# Reading a Minibinder Interface on a U5 Helicase

The binder covers a mostly helical surface of a putative U5 small nuclear ribonucleoprotein helicase from Spirurina, where hydrophobic side chains lie among polar and charged ones. It is a 94-residue minibinder that meets this surface with two helices.

Target sequence: MAHVCLEKVLWCLQATELGRIASHFYCTYETMQTYNQLLKATATEIDLFRIFSMSAEFKHIMVREEEKLELQKLAEHVPVPIKESLEESSAKVNVLLQAYISQLKLEGFALQSDMVFISQSAGRLFRALFEIVLWRGWAHLAQVCDFL

Starting binder: GGRKERRREKRRELKKMIKLAAMILNLEMLIMRNLQRNLDRRARRRNRNGGDDDDDDRRRPRRDIIEFDDDFEDWMKRMRDRAKRMERELDRMA

This is the structural model for those sequences.
């Protein structure tokens, strides 16, 4: 008990905090684990859109055959490059969020329905990402203050 | 060891995290502006259409994001203040 490693304490606090954030913003713990594993301090906007698109909440969203041409056209007009193959469902989520932000017109009804679901979830998911970054910042600050 | 170098490395990492937090807030702001714009368009369409009441307007859409905050601008201010507090604590340790 007297020999608690700082790394073990921070790991336990991080796991508990991820659970709190997930509960507070109605996010799955799987999504929080994905964000925690992939989000680096050097993340760019490209990385943030990609990480968002991998949220477990969007696992039911799949690329339909009739949507492929429209998704290709949308990807040419979104402001941030799509690095994933447009055949992947995560690329569809990425394109649709960016189309929402850019106010691009969609033709497919099912595609519009998917975009609405994504846009309705986006606020709370980005808030969860923000909380992860703040928690990491405070953990680093604690390392500077308390154990040096 | 290099205690001062370890502190400088942690300070640099913290500065990156503050920057990342600001980037996330900017993306959230873009999303919220589009939501507000869409709500405003729906209100203008209802006014122009002269009150046709066969629509389900009485079952109002939930304000899912707004229910966590009193107002979007107040929420953004609180999030910026939280990030700024972290920056002030970093500066205090210099």
């Amino acid at each position: 008990m007297a020999h608690v490693c700082l790394e073990k304490v921070l790991w336990c606090l991080q796991a508990t905090e991820l659970g709190r954030i997930a509960s507070h913003f109605y996010c799955t713990y799987e999504t929080m684990q994905t964000y925690n594993q992939l989000l680096k301090a050097t993340a760019t906007e490209i990385d943030l859109f990609r990480i968002f698109s991998m949220s477990a909440e969007f696992k039911h969203i799949m690329v339909r055959e009739e949507e492929k041409l429209e998704l290709q056209k949308l990807a040419e007009h979104v402001p941030v490059p799509i690095k994933e193959s447009l055949e992947e469902s995560s690329a569809k989520v990425n394109v649709l969020l960016q189309a929402y932000i850019s106010q691009l017109k969609l033709e497919g009804f099912a595609l519009q329905s998917d975009m609405v679901f994504i846009s309705q979830s986006a606020g709370r998911l980005f808030r969860a990402l923000f909380e992860i970054v703040l928690w990491r910042g405070w953990a680093h600050l604690a390392q500077v203050c308390d154990f040096l | 060891g290099g205690r001062k170098e370890r502190r400088r490395e942690k300070r640099r990492e913290l500065k990156k995290m503050i920057k990342l937090a600001a980037m996330i807030l900017n993306l959230e702001m873009l999303i919220m502006r589009n939501l507000q714009r869409n709500l405003d368009r729906r209100a203008r369409r209802r006014n122009r259409n002269g009150g046709d009441d066969d629509d389900d307007d009485r079952r109002r859409p939930r304000r899912d994001i707004i229910e966590f905050d009193d107002d979007f601008e107040d929420w953004m201010k609180r999030m910026r203040d939280r990030a700024k507090r972290m920056e002030r604590e970093l500066d205090r340790m210099a």

All structures and binding changes here come from a computational model, not from measurement. Each variant is compared with the parent, the best design so far.

## Variant 1

May I ask whether K10V is bad news for binding?

Prediction: No, neither good nor bad.

Lys10, in the binder's first helix, lies against target Gln143 and Val144. Valine keeps Val144 and trades Gln143 for His140, so the positive charge seems dispensable. The parent stays.

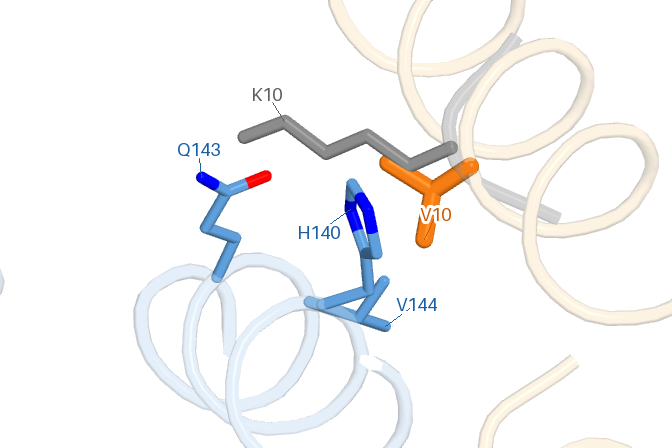
K10V near target His140, Gln143 and Val144, with the old side chain gray, the new one orange and target residues blue. These views use one predicted model apiece and draw its polar contacts as dashes; some don't hold up in repeat predictions, and the text doesn't count them.

## Variant 2

After N38K, I65L and F68W, does the binder bind more or less avidly?

Prediction: Apparently neither.

Binder position 38, in helix 1, only grazes target Tyr100 either way. In helix 2, position 65 makes no lasting contact, and position 68 loses a faint touch on target Arg127. These peripheral changes are not kept.

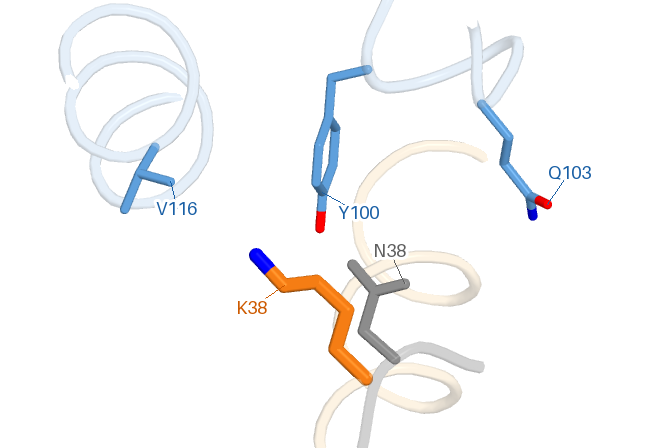
N38K with target Tyr100, Gln103 and Val116.

## Variant 3

Is the interaction likely to be reinforced by L20F?

Prediction: No, likely left as is.

Leu20, in binder helix 1, nestles among target Leu39, Ala41, Ala43, Leu48 and Val133. Phenylalanine exchanges Ala41 for Thr44, suggesting room for either hydrophobic shape. Leucine stays.

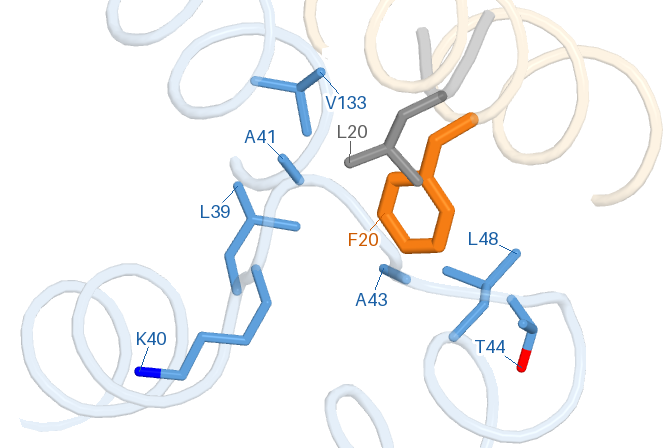
L20F with target Leu39, Ala43, Thr44, Leu48 and Val133.

## Variant 4

Do E13V, I24D and L90M together gain or lose affinity?

Prediction: Likely a large loss.

The model finds no reliable complex. In the parent, binder Glu13 touches target His140 and Leu90 skims target Leu141. Binder Ile24 sits against target Leu48, Phe126, Leu129 and Phe130, where burying a charge is the likeliest culprit, though it is not tested alone. The parent stands.

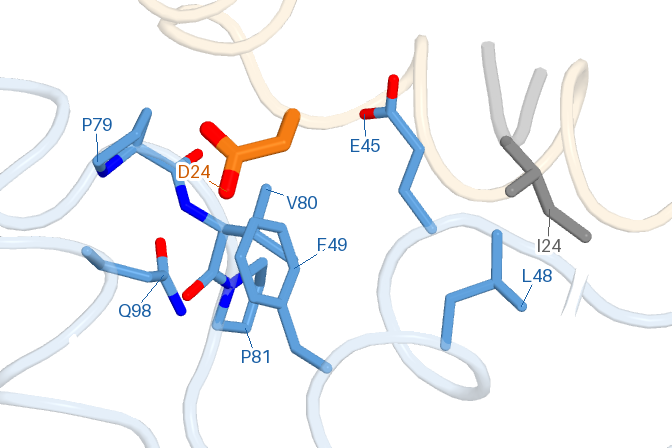
I24D, laid onto the parent's pose, with target residues including Glu45, Leu48 and Phe49.

## Variant 5

Are R7L, M17Q and L27P likely to harm binding?

Prediction: Yes, severely.

No dependable pose emerges. In the parent's first helix, Arg7 meets target Val144 and Leu148, Met17 meets Ala41, Arg136 and His140, and Leu27 meets Leu48, Phe49 and Phe126. Proline may disrupt that helix, but any of the changes could contribute. None is kept.

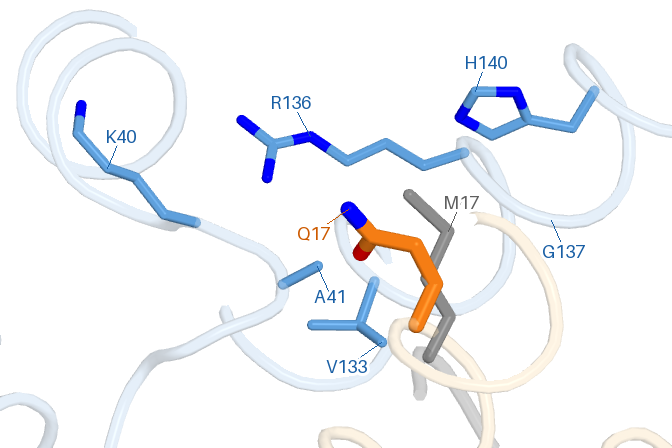
M17Q with target Ala41, Val133, Arg136 and His140.

## Variant 6

Does I65H leave binding unchanged?

Prediction: Yes, essentially unchanged.

Neither isoleucine nor histidine at this spot in binder helix 2 holds a contact with the target, which probably explains the indifference. Isoleucine stays.

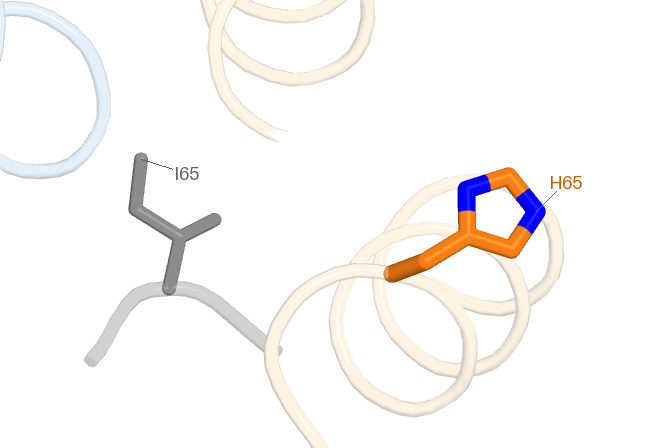
I65H, with the old binder laid onto the new pose and no target residue close enough to draw.

## Variant 7

Might E28H be bad news for binding?

Prediction: No, neither good nor bad.

Glu28, in binder helix 1, forms a salt bridge with target Arg127. Histidine instead hydrogen-bonds to Arg127 and the backbone of target Gly123, and touches Phe126, apparently an even trade. Glutamate is retained.

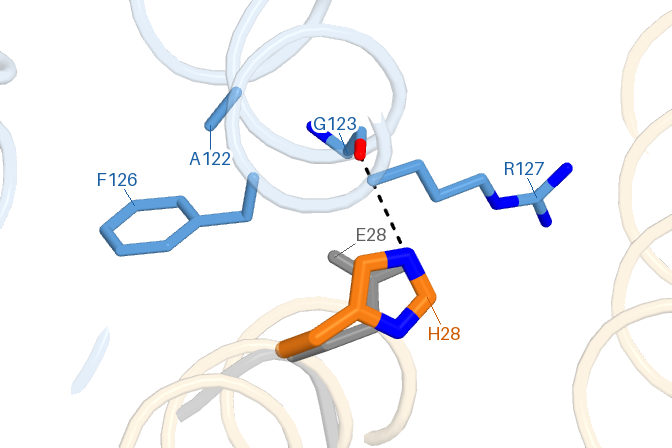
E28H with target Ala122, Gly123, Phe126 and Arg127.

## Variant 8

After K16L, M79W and M93F, is binding more or less avid?

Prediction: Much less avid, it seems.

The binder can no longer be placed with confidence. The parent's Lys16 touches target Ala41; in helix 2, its Met79 meets Phe130 and its Met93 meets Leu141, Val144 and Cys145. Rigid rings may fit poorly where flexible methionines did, although the cause is not isolated. The parent remains.

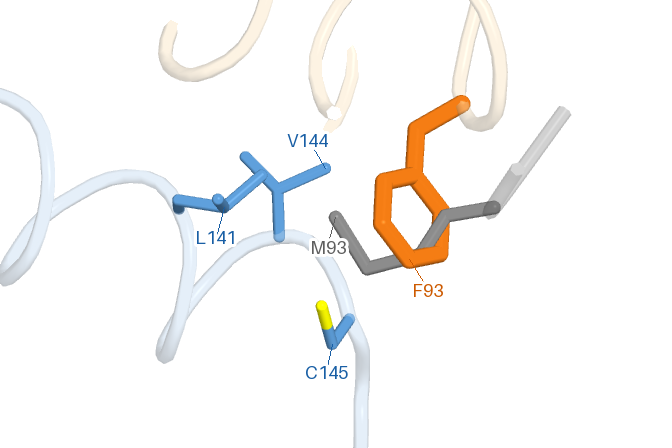
M93F with target Leu141, Val144 and Cys145.

## Variant 9

Are K16V, N38M and F68Y likely to reinforce the interaction?

Prediction: No, likely undermined.

Binder Val16 keeps target Ala41 and adds Thr42, while binder positions 38 and 68 lose their faint touches on target Tyr100 and Arg127. These small shifts do not clearly explain the decline. The variant is dropped.

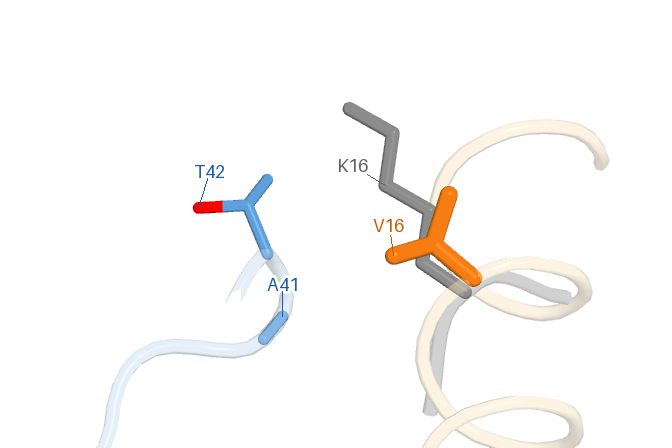
K16V with target Ala41 and Thr42.

## Variant 10

Assess whether R6L, L30I and I31S together gain or lose affinity.

Prediction: Likely to lose a great deal.

No trustworthy arrangement is found. In the parent's first helix, Arg6 has no stable partner, Leu30 touches target Ile101, and Ile31 fits among Leu97, Ile101, Ala122 and Phe126. Small, polar serine plausibly leaves that oily patch unfilled, though the other changes may matter. None is kept.

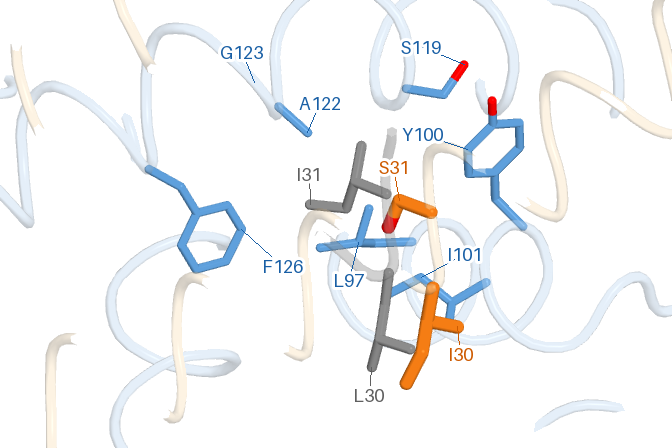
I31S and L30I, laid onto the parent's pose, with target Leu97, Ile101, Ala122 and Phe126.

## Variant 11

Is A21T likely to be harmful?

Prediction: No, likely neutral.

Ala21, in binder helix 1, rests on target Phe130. Threonine only brushes target Leu134, and the pose shifts, perhaps to accommodate its branched side chain. Alanine stays.

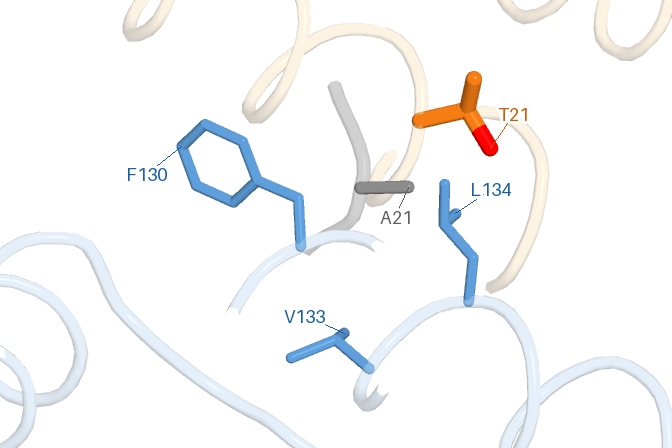
A21T with target Phe130, Val133 and Leu134.

## Variant 12

Does L14V leave binding unchanged?

Prediction: No, binding goes up greatly.

Leu14, in binder helix 1, contacts target Gly137 and Leu141; valine contacts His140 and Leu141. Binder Met17 leaves His140 for target Val133 and Gly137, and binder Arg11 reaches target Val144. The shorter side chain may let the helix settle more snugly. This becomes the parent.

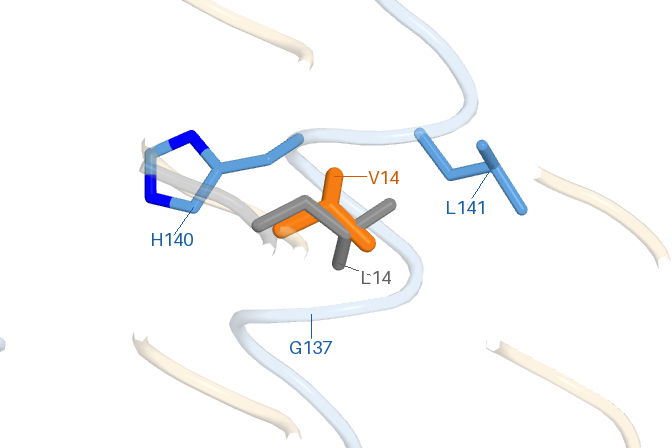
L14V with target Gly137, His140 and Leu141.

## Variant 13

Would M23N be bad news for binding?

Prediction: No, neither good nor bad.

Met23, in binder helix 1, lies along target Thr44, Glu45 and Leu48. Asparagine gives these up, while binder Lys16 and Leu30 pick up target Thr42 and Ile101. Methionine's contacts seem expendable, but the parent stays.

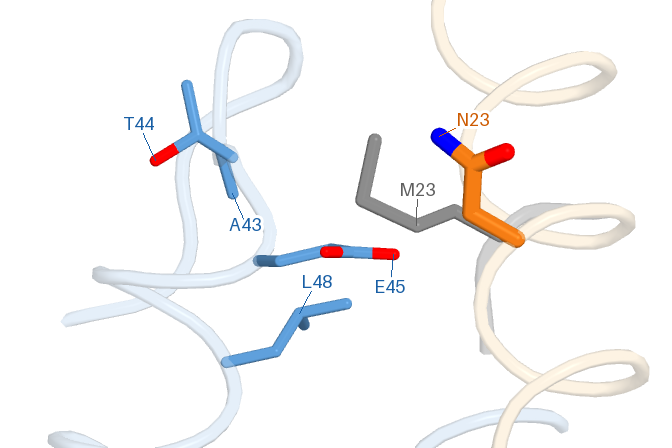
M23N with target Ala43, Thr44, Glu45 and Leu48.

## Variant 14

After L25I, M32N and L35V, does the binder hold on more or less avidly?

Prediction: Apparently neither.

Along binder helix 1, Ile25 preserves the hydrophobic contact with target Phe130, Asn32 loses a marginal one with Gly123, and Val35 loses the backbone hydrogen bond to Tyr100. That bond appears unnecessary. The parent is unchanged.

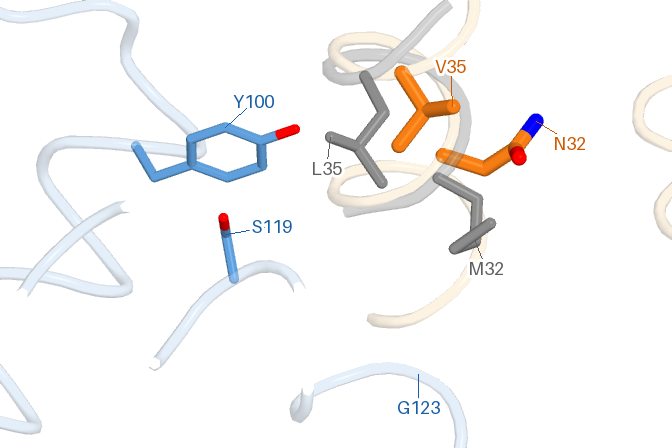
L35V and M32N with target Tyr100, Ser119 and Gly123.

## Variant 15

Is the interaction likely to be reinforced by V14F, L25F and F72M?

Prediction: No, likely badly undermined.

Binder Phe14 trades target His140 and Leu141 for Gly137, and binder Met17 loses target Val133. Binder position 25 still meets target Phe130, and 72 still skims Arg127. Bulk at 14 is the natural suspect, given valine's advantage over leucine, but is not isolated. The variant is discarded.

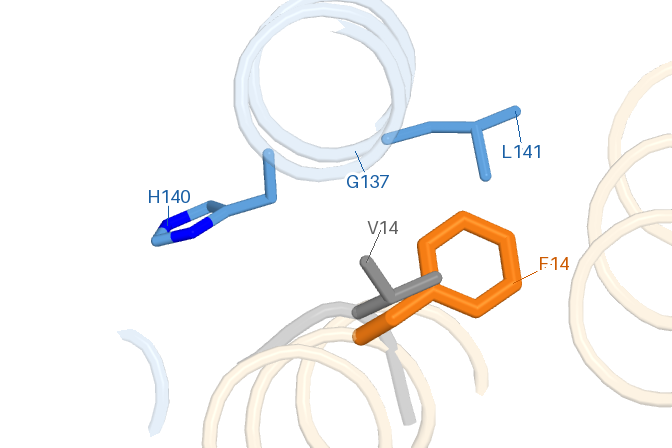
V14F with target Gly137, His140 and Leu141.

## Variant 16

Assess whether M23A, I24Y and L27V together gain or lose affinity.

Prediction: Likely to lose affinity.

Binder Ala23 retains only target Glu45, while Val27 keeps leucine's partners. Binder Tyr24 adds target Leu39 and a hydrogen bond to the Leu48 backbone, but binder Leu20 loses Leu39. Tyrosine may crowd the site, or the smaller neighbors may fill it less well. The parent stays.

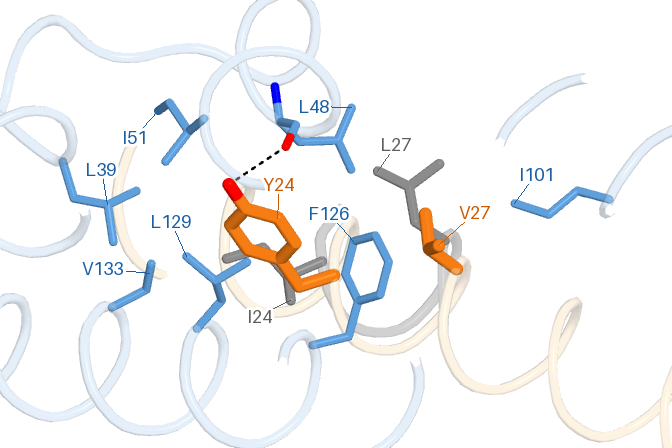
I24Y and L27V with target Leu39, Leu48, Phe126, Leu129 and Val133.

## Variant 17

Are I31V, N34Q and W75D likely to be harmful?

Prediction: No, likely beneficial.

Binder Val31 loses target Leu97 but keeps Ile101, Ala122 and Phe126. Binder Gln34 keeps the hydrogen bond to target Gln103, losing Ile101 and the bond to Tyr100's backbone, while binder Asn38 now bonds to Tyr100. In helix 2, Asp75 replaces tryptophan's packing against target Arg127 with a salt bridge. That charge pairing may help, though credit belongs to the set, which is carried forward.

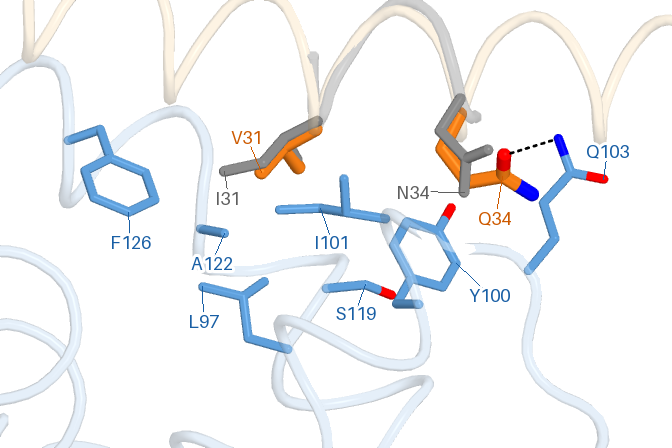
I31V and N34Q with target Leu97, Tyr100, Ile101, Gln103, Ala122 and Phe126.

## What does this target want?

The best design carries L14V, I31V, N34Q and W75D, and is predicted to bind far better than the start, with a confidently modelled interface.

Final binder: GGRKERRREKRREVKKMIKLAAMILNLEMLVMRQLQRNLDRRARRRNRNGGDDDDDDRRRPRRDIIEFDDDFEDDMKRMRDRAKRMERELDRMA

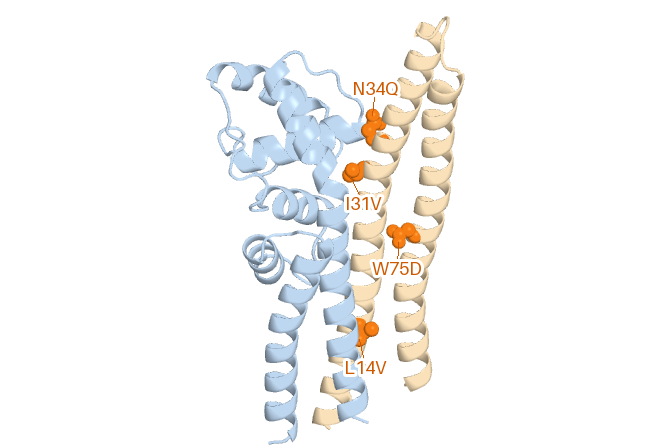
The final complex, target pale blue and binder pale orange, with side chains that differ from the start as orange spheres.

The predictions favor a hydrophobic stripe along binder helix 1: positions 17, 20, 24, 27 and 31 cover target Leu48, Phe49, Ile101, Phe126, Phe130 and Val133. Position 20 accepts leucine or phenylalanine. The clearest single preference is compact valine at 14, beside target His140 and Leu141.

In helix 2, the favored design keeps methionines at 79, 86 and 93 against target Phe130, Leu134 and Leu141. Polar partners complete it: binder Glu28 and Asp75 for target Arg127, binder Arg82 for target Glu131, and binder Gln34 for target Gln103. Binder positions 10, 23 and 65 appear forgiving.

The predictions caution against charge at 24, proline at 27, serine at 31, and large rings at 14, 24, 79 or 93, although each of these warnings comes from a variant carrying several changes.